# Refining a minibinder against helicase POLQ-like

The target was a segment of helicase POLQ-like, a DNA repair protein of tetrapods, and the binder was a helical protein of 92 residues. All structures and changes in binding described here came from computational prediction, not from laboratory measurement.

Target sequence: MQARAKQLYNAGYKTIAHLANADLEVLIKTIEHMSRRQAQQIVTSAKMLLIEKAEALQGEVEDLLKLPADLPGFNVPSIDNHKAAQ

Starting binder: NRRRRRFRRRLKRLIKRFLRLLARTDPSFARYYRDFEEFIEREDDFEDFRKIMRSLAKRISKIKDKKVKKRLVRAKKKILQLIDILIYFLEA

Predicted starting complex, target first:
């Protein structure tokens, strides 16, 4: 596994997003001793990690966009709630 | 795909919150906020939303309140990452 990660990095798969979008046939052809099952497992795992990253990013944005008490219009709560009802 | 639909809905909400904070910080933007909000509610083309978010970089750079500016810069970067995840991964 550690040697596998270095093989992927050297072949240009340097981020989780690279692996999540990887072409299975290219992985199998380019990476030495890579089976189709192994390639599929790598891509599937990368996709799941990317989803987890997306969920974390959403929470971080929500925190960054909390309205501070000192801004005008703090606690104008109704717009999102009214549209949710529609 | 239910995860994708939920992701889209949450991301639209985050974009609207971003635009609301910008409108409260920059009065010259406030007159456009409702047009942007209506567009985001009606449309599902996240390529267009990405273009809107990128177009705001110059306006954000001129914000005098450094705390709000930093929050908007960081939020914009993360929202753009979320849009890319949606377009190039969840919808592909």
């Amino acid at each position: 596994m550690q040697a596998r990660a270095k093989q992927l990095y050297n072949a240009g798969y340097k981020t989780i997003a690279h692996l999540a979008n990887a072409d299975l046939e290219v992985l199998i052809k380019t990476i030495e001793h890579m089976s189709r099952r192994q390639a599929q497992q790598i891509v599937t795992s990368a996709k799941m990690l990317l989803i987890e990253k997306a969920e974390a990013l959403q929470g971080e944005v929500e925190d960054l966009l909390k309205l501070p008490a000192d801004l005008p219009g703090f606690n104008v709560p109704s717009i999102d709630n009214h549209k949710a009802a529609q | 795909n239910r995860r994708r639909r939920r992701f889209r809905r949450r991301l639209k909400r985050l974009i609207k919150r971003f635009l609301r904070l910008l409108a409260r910080t920059d009065p010259s933007f406030a007159r456009y906020y409702r047009d942007f909000e209506e567009f985001i509610e009606r449309e599902d083309d996240f390529e267009d939303f990405r273009k809107i978010m990128r177009s705001l970089a110059k306006r954000i750079s001129k914000i005098k309140d450094k705390k709000v500016k930093k929050r908007l810069v960081r939020a914009k970067k993360k929202i753009l990452q979320l849009i890319d995840i949606l377009i190039y991964f969840l919808e592909a």

The site lay mainly along the target helix running through K47 to L65, where the nonpolar L50, I51, A54, L57, V61, L64 and L65 were bordered by polar residues such as Q58, E60 and E62. The binder met it with helices 1 and 4. Each candidate was made from the parent sequence, the best design up to that point, and compared with it. All replacements were in the binder.

## D44→E/F89→L/A92→N

Once these replacements were made, the predicted interaction was strengthened. Leucine at 89, in helix 4, kept the phenylalanine's contacts with target K47, L50 and I51. The terminal residue only grazed target N21 before and after, and loop position 44 made no lasting contact. The pose shifted and binder R10 lost its salt bridge to target E62, so the contacts offered no clear explanation for the gain. All three replacements entered the parent sequence.

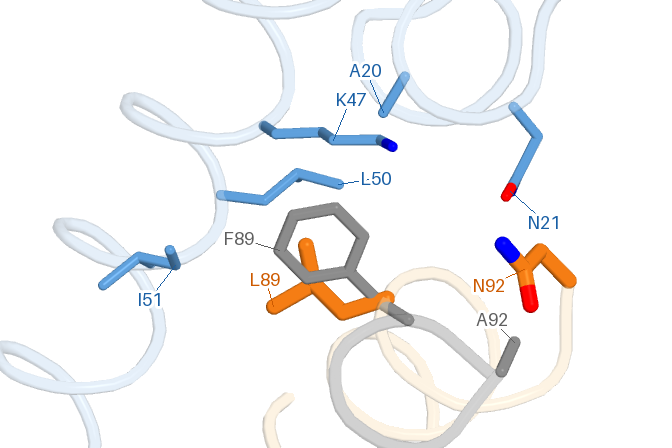
F89→L and A92→N beside target N21, K47, L50 and I51, with old side chains gray, new ones orange and target residues blue. Each close-up shows one of several predicted models, with close polar atoms joined by dashes; a bond that most other predictions lack is treated as absent in the text.

## Y33→F/I60→V/N92→A

This variant was predicted to bind about as well as the parent sequence, which was retained. Positions 33 and 60, in helices 2 and 3, had no steady hold on the target, and alanine at 92 brushed target N21 as asparagine had. The asparagine therefore seemed dispensable at this stage.

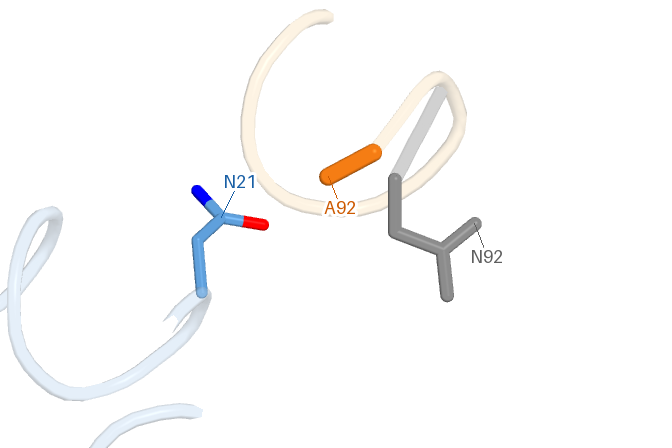
N92→A near target N21, with the old binder laid onto the new pose.

## I79→M

For I79→M, predicted binding was probably indistinguishable from that of the parent sequence. Both the branched isoleucine and the flexible methionine packed from helix 4 against target V61, suggesting some latitude in nonpolar shape. Isoleucine stayed.

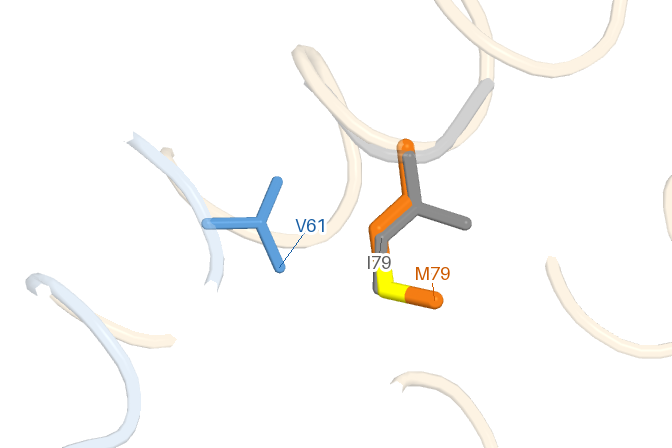
I79→M against target V61, with the old binder laid onto the new pose.

## R74→K

With R74→K in place, the modelled interaction was preserved. Either side chain lay against target L64 from helix 4, presumably through the hydrocarbon stem that arginine and lysine share. The replacement was not adopted.

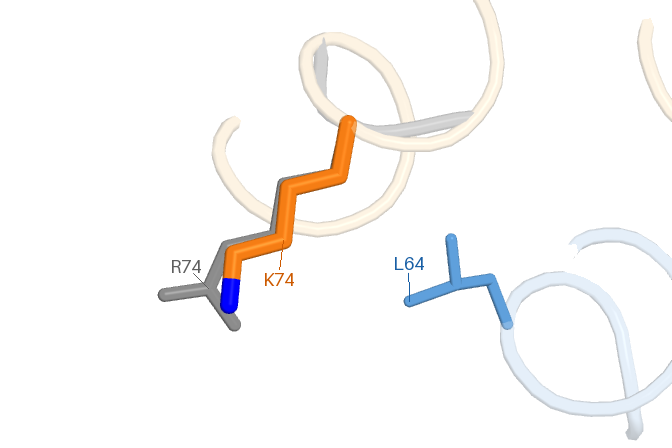
R74→K beside target L64, with the old binder laid onto the new pose.

## V68→I

The V68→I variant was expected to bind much like the parent sequence. Neither residue at this helix 4 position touched the target consistently, so the extra carbon apparently found no use. Valine was kept.

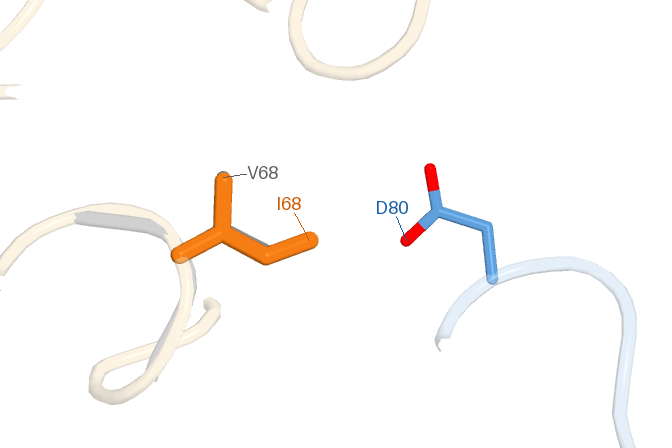
V68→I and target D80, with the old binder laid onto the new pose.

## L89→V

Predicted binding for L89→V was probably no different from that of the parent sequence. The shorter valine lost target K47 but still covered L50 and I51, while binder F7 also reached I51. The nonpolar pair seemed to matter more than the lysine. Leucine remained.

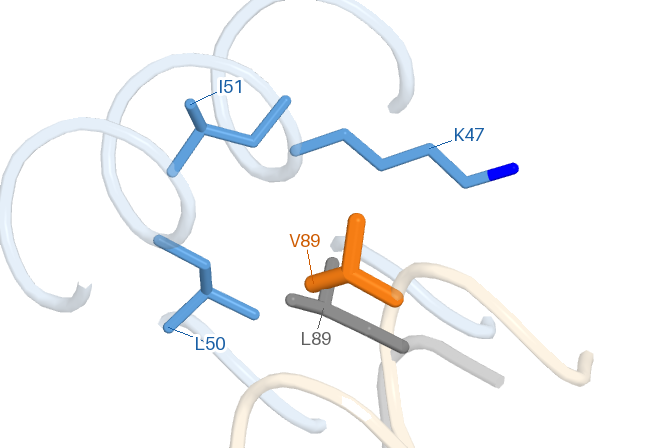
L89→V with target K47, L50 and I51.

## L14→T

After L14→T, the predicted interaction was maintained. Leucine in helix 1 had packed against target Q58, V61 and E62. Threonine kept V61 and hydrogen-bonded to Q58, and the salt bridge from binder R10 to target E62 returned. Polar contacts may have offset the lost packing, but the parent sequence stood.

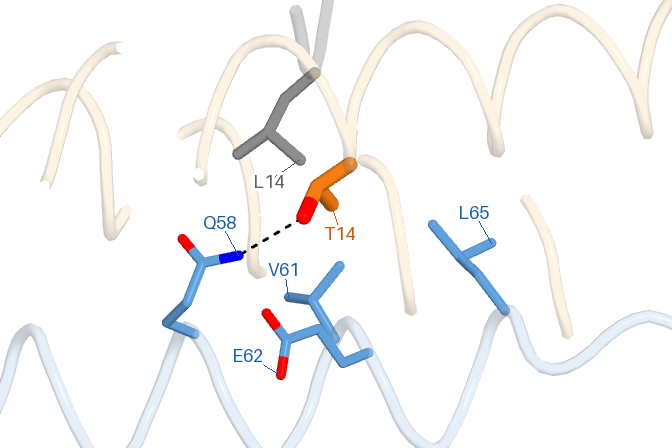
L14→T among target Q58, V61, E62 and L65.

## Y88→T

The Y88→T variant was predicted to bind more avidly than the parent sequence. Tyrosine, near the end of helix 4, had touched target A17 and made a backbone hydrogen bond with target N21. Threonine gave up that bond, kept A17 and added target L50, while binder R24 gained target F74. A compact side chain plausibly fitted this corner better than a ring. This candidate became the parent sequence.

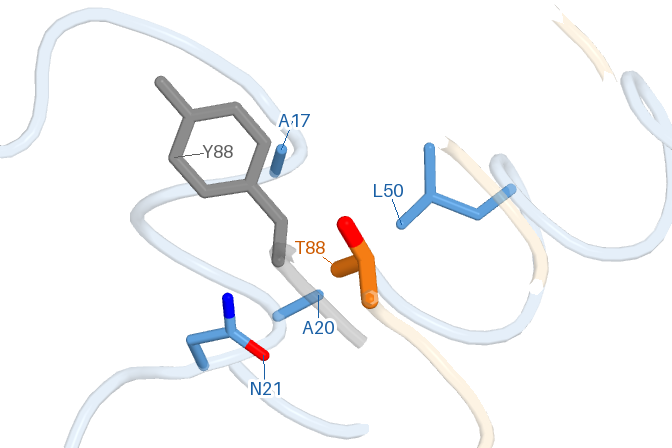
Y88→T with target A17, A20, N21 and L50.

## F7→V/L82→F/L89→R

Predicted binding for this combination was far looser than for the parent sequence. Valine in helix 1 lost the contacts F7 had made with target A54 and Q58. Phenylalanine at 82, in helix 4, kept target A54 and L57 but not Q58. Arginine at 89 preserved the leucine's contacts while bringing a positive charge close to target K47. Lost packing and repulsion could both have contributed, and the candidate was discarded.

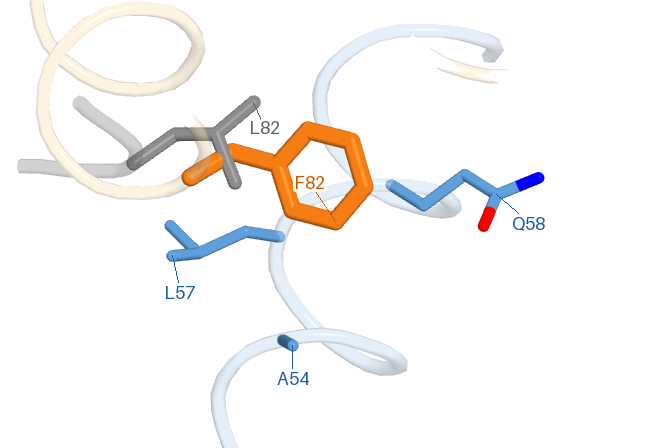
L82→F with target A54, L57 and Q58.

## R10→L

Once R10→L was made, the computed interaction held level. Leucine packed from helix 1 on target Q58, as arginine had. The pose shifted, binder F7 and L82 lost some packing, and binder R13 formed a salt bridge with target E62, perhaps in compensation. Arginine was retained.

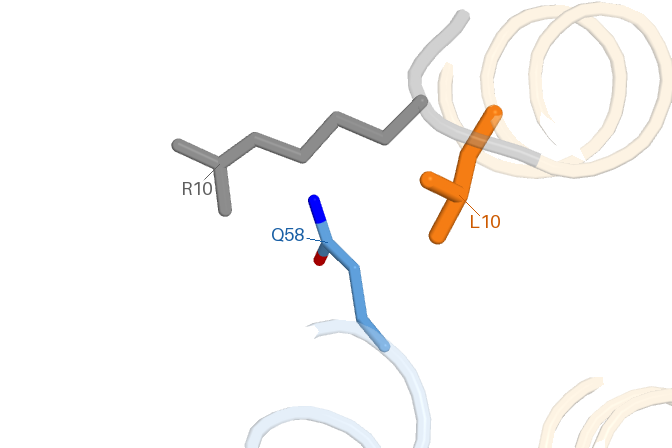
R10→L against target Q58.

## R10→L/R17→A/T25→A

This helix 1 variant was expected to bind about as well as the parent sequence, and was not kept. L10 again met target Q58, and the shifted pose again exchanged binder F7's packing for a salt bridge from binder R13. Alanine at 17 retained the arginine's contact with target L65 and added L67, suggesting that a long side chain was unnecessary there. Position 25 stayed out of contact.

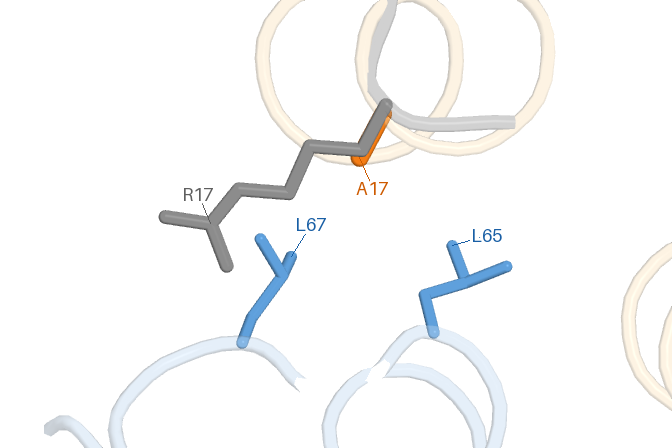
R17→A with target L65 and L67, the old binder laid onto the new pose.

## R20→F/I85→M/L89→Y

These replacements were predicted to loosen binding greatly. Position 20, in helix 1, exchanged target P77 for V76. Methionine at 85, in helix 4, added target A54 to the isoleucine's L50 and K53, and tyrosine at 89 kept the leucine's partners. The pose shifted and binder T88 left target L50. Crowding at the end of helix 4 was possible, but the contacts did not account for so large a loss. The parent sequence stood.

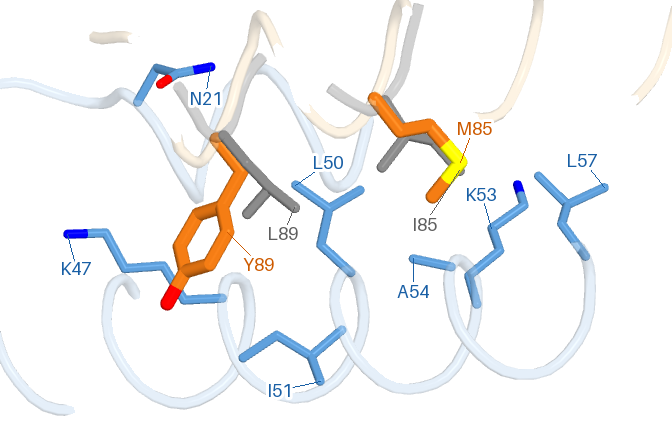
I85→M and L89→Y beside target K47, L50, I51, K53 and A54.

## F7→L/A75→L/N92→F

With these replacements, the predicted interaction was undermined. L7 lost target A54 and only skimmed Q58. Phenylalanine at 92 could not supply the hydrogen bond that N92 by now made to target N21. Leucine at 75, in helix 4, added target V61 to L64 and L65, but the pose moved and binder F18 lost target L65. The larger residue may have pushed the helices apart, although no replacement was isolated. None was kept.

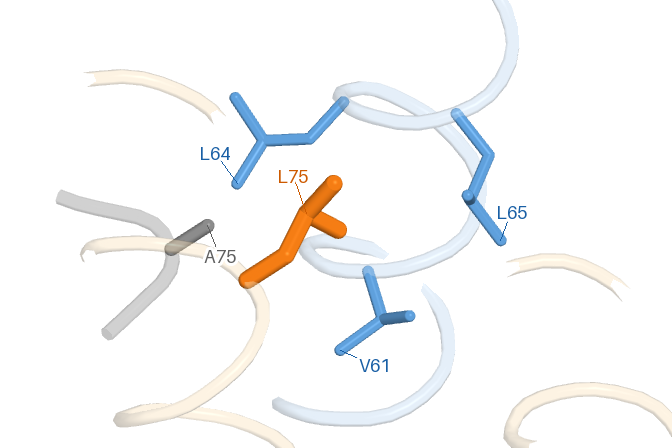
A75→L against target V61, L64 and L65.

## L82→H

The L82→H variant was predicted to bind less avidly than the parent sequence. Histidine kept target A54 and L57 but lost Q58, and binder F7 came away from target A54 and Q58. A new salt bridge from binder R10 to target E55 did not make up the difference. A rigid, polar ring probably suited this largely nonpolar spot less well than leucine, which was retained.

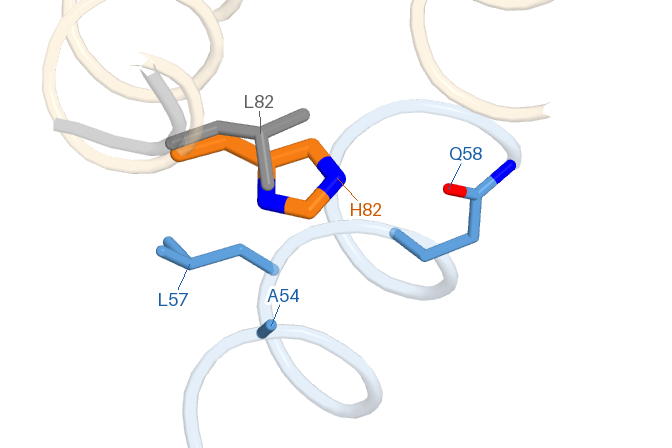
L82→H with target A54, L57 and Q58.

## R10→F/K78→R/I85→W

This candidate was predicted to bind far more loosely, and its placement was too uncertain for new contacts to be read. In the parent sequence, R10 had rested on target Q58, and I85 on target L50 and K53. K78, in helix 4, had lain along target L57, E60 and L64, forming a salt bridge to E60. The two added aromatic groups may have been too bulky, but the cause could not be assigned. The candidate was dropped.

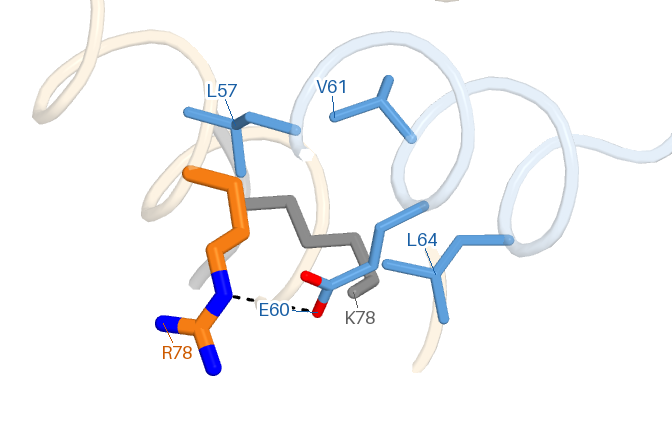
K78→R with target L57, E60, V61 and L64.

## T25→S/T88→Y/L89→V

Once these replacements were made, the modelled interaction weakened. Position 25 remained out of contact, tyrosine at 88 kept target A17 but lost L50, and valine at 89 again lost target K47. Because L89→V alone had been neutral beside Y88, the reversal of Y88→T was the likeliest cause. The parent sequence was unchanged.

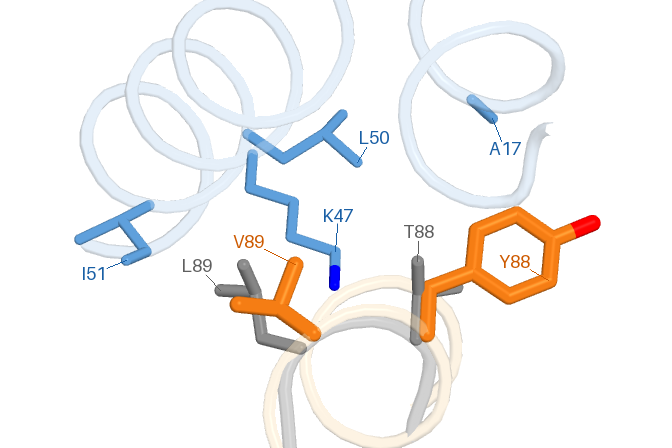
T88→Y and L89→V with target A17, K47, L50 and I51, the old binder laid onto the new pose.

## R13→S/R17→P/R20→Q

This variant was expected to bind about as well as the parent sequence. Position 13 made no steady contact either way, proline at 17 loosened the contact with target L65, and glutamine at 20 lost target P77. The pose shifted, and binder E91 gained a hydrogen bond to target N21. These helix 1 arginines appeared to contribute little, though proline generally disrupts helices. The replacements were not adopted.

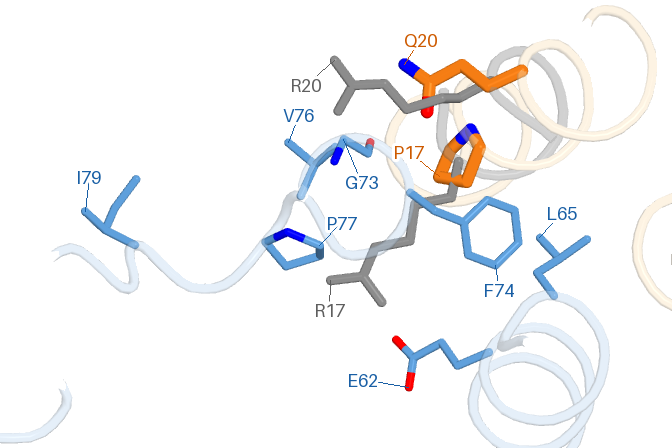
R17→P and R20→Q with target L65, F74, V76 and P77.

## L14→N/S28→D/L90→Y

Predicted binding for this combination was probably tighter than for the parent sequence. Asparagine at 14 kept target V61, gave up E62 and hydrogen-bonded to Q58. Binder F7 gained target I51 and E55 and exchanged its packing on Q58 for a backbone hydrogen bond, while binder T88 lost target L50. Positions 28 and 90, in helices 2 and 4, made no steady contact. Since T14 had made the same contacts as N14 without a gain, the asparagine could not be credited alone. All three were carried forward.

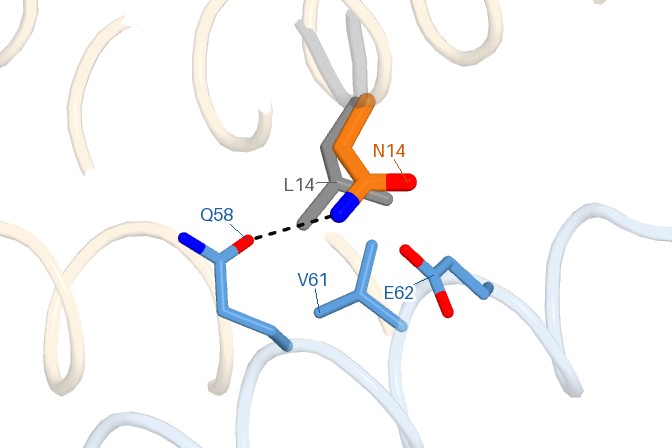
L14→N with target Q58, V61 and E62, the old binder laid onto the new pose.

## F7→Y/L11→Y/E41→P

With these replacements, the predicted interaction was weakened. Y7 kept target I51 and hydrogen-bonded to E55, but lost A54 and the backbone bond with Q58. Position 11, in helix 1, went from grazing target Q58 to making a backbone hydrogen bond with it. Position 41 stayed out of contact, although proline could have strained helix 2. The new hydrogen bonds apparently did not offset the costs, and the candidate was set aside.

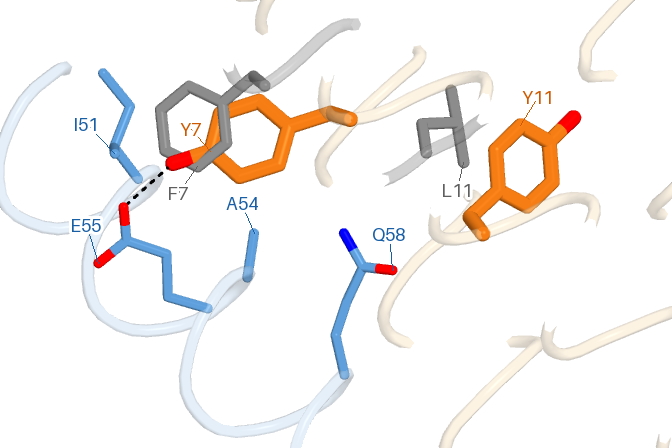
F7→Y and L11→Y with target I51, A54, E55 and Q58.

## The final design

The best design carried L14→N/S28→D/D44→E/Y88→T/F89→L/L90→Y/A92→N. It was predicted to bind far better than the starting binder, with a confidently modelled interface.

Final sequence: NRRRRRFRRRLKRNIKRFLRLLARTDPDFARYYRDFEEFIEREEDFEDFRKIMRSLAKRISKIKDKKVKKRLVRAKKKILQLIDILITLYEN

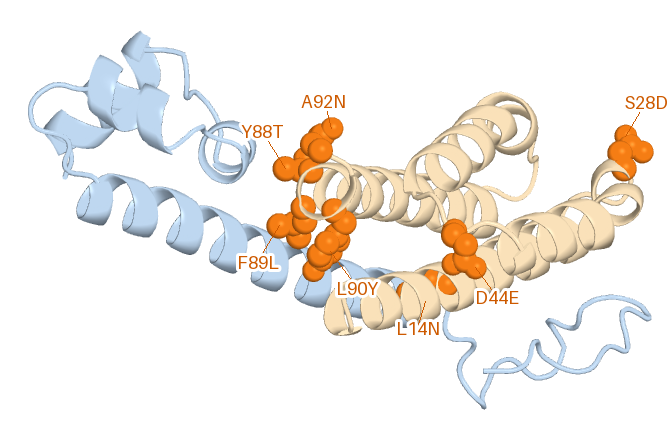
The final complex, with the target pale blue, the binder pale orange and side chains that differ from the start as orange spheres.

## What the target wants from a binder

The predictions favored moderately sized nonpolar side chains along binder helix 4: leucine at 82 over target A54, L57 and Q58, isoleucine or methionine at 79 against target V61, and leucine or valine at 89 over target L50 and I51. Compact threonine was preferred to tyrosine at 88, beside target A17. Binder A75, I85 and K78, the last paired with target E60, completed this face, though none was varied alone.

On helix 1, the predictions favored keeping F7 over target I51 and A54, since every candidate that replaced it, always alongside other changes, fared worse. Position 14 accepted leucine or a small polar residue bonding to target Q58, while the arginines at 10, 13, 17 and 20 were replaceable.

The predictions argued most directly against histidine at 82 and tyrosine at 88. Less certainly, because the replacements came in groups, they disfavored added bulk at 75, 82 and 85, and tyrosine or a positive charge at 89 beside target K47.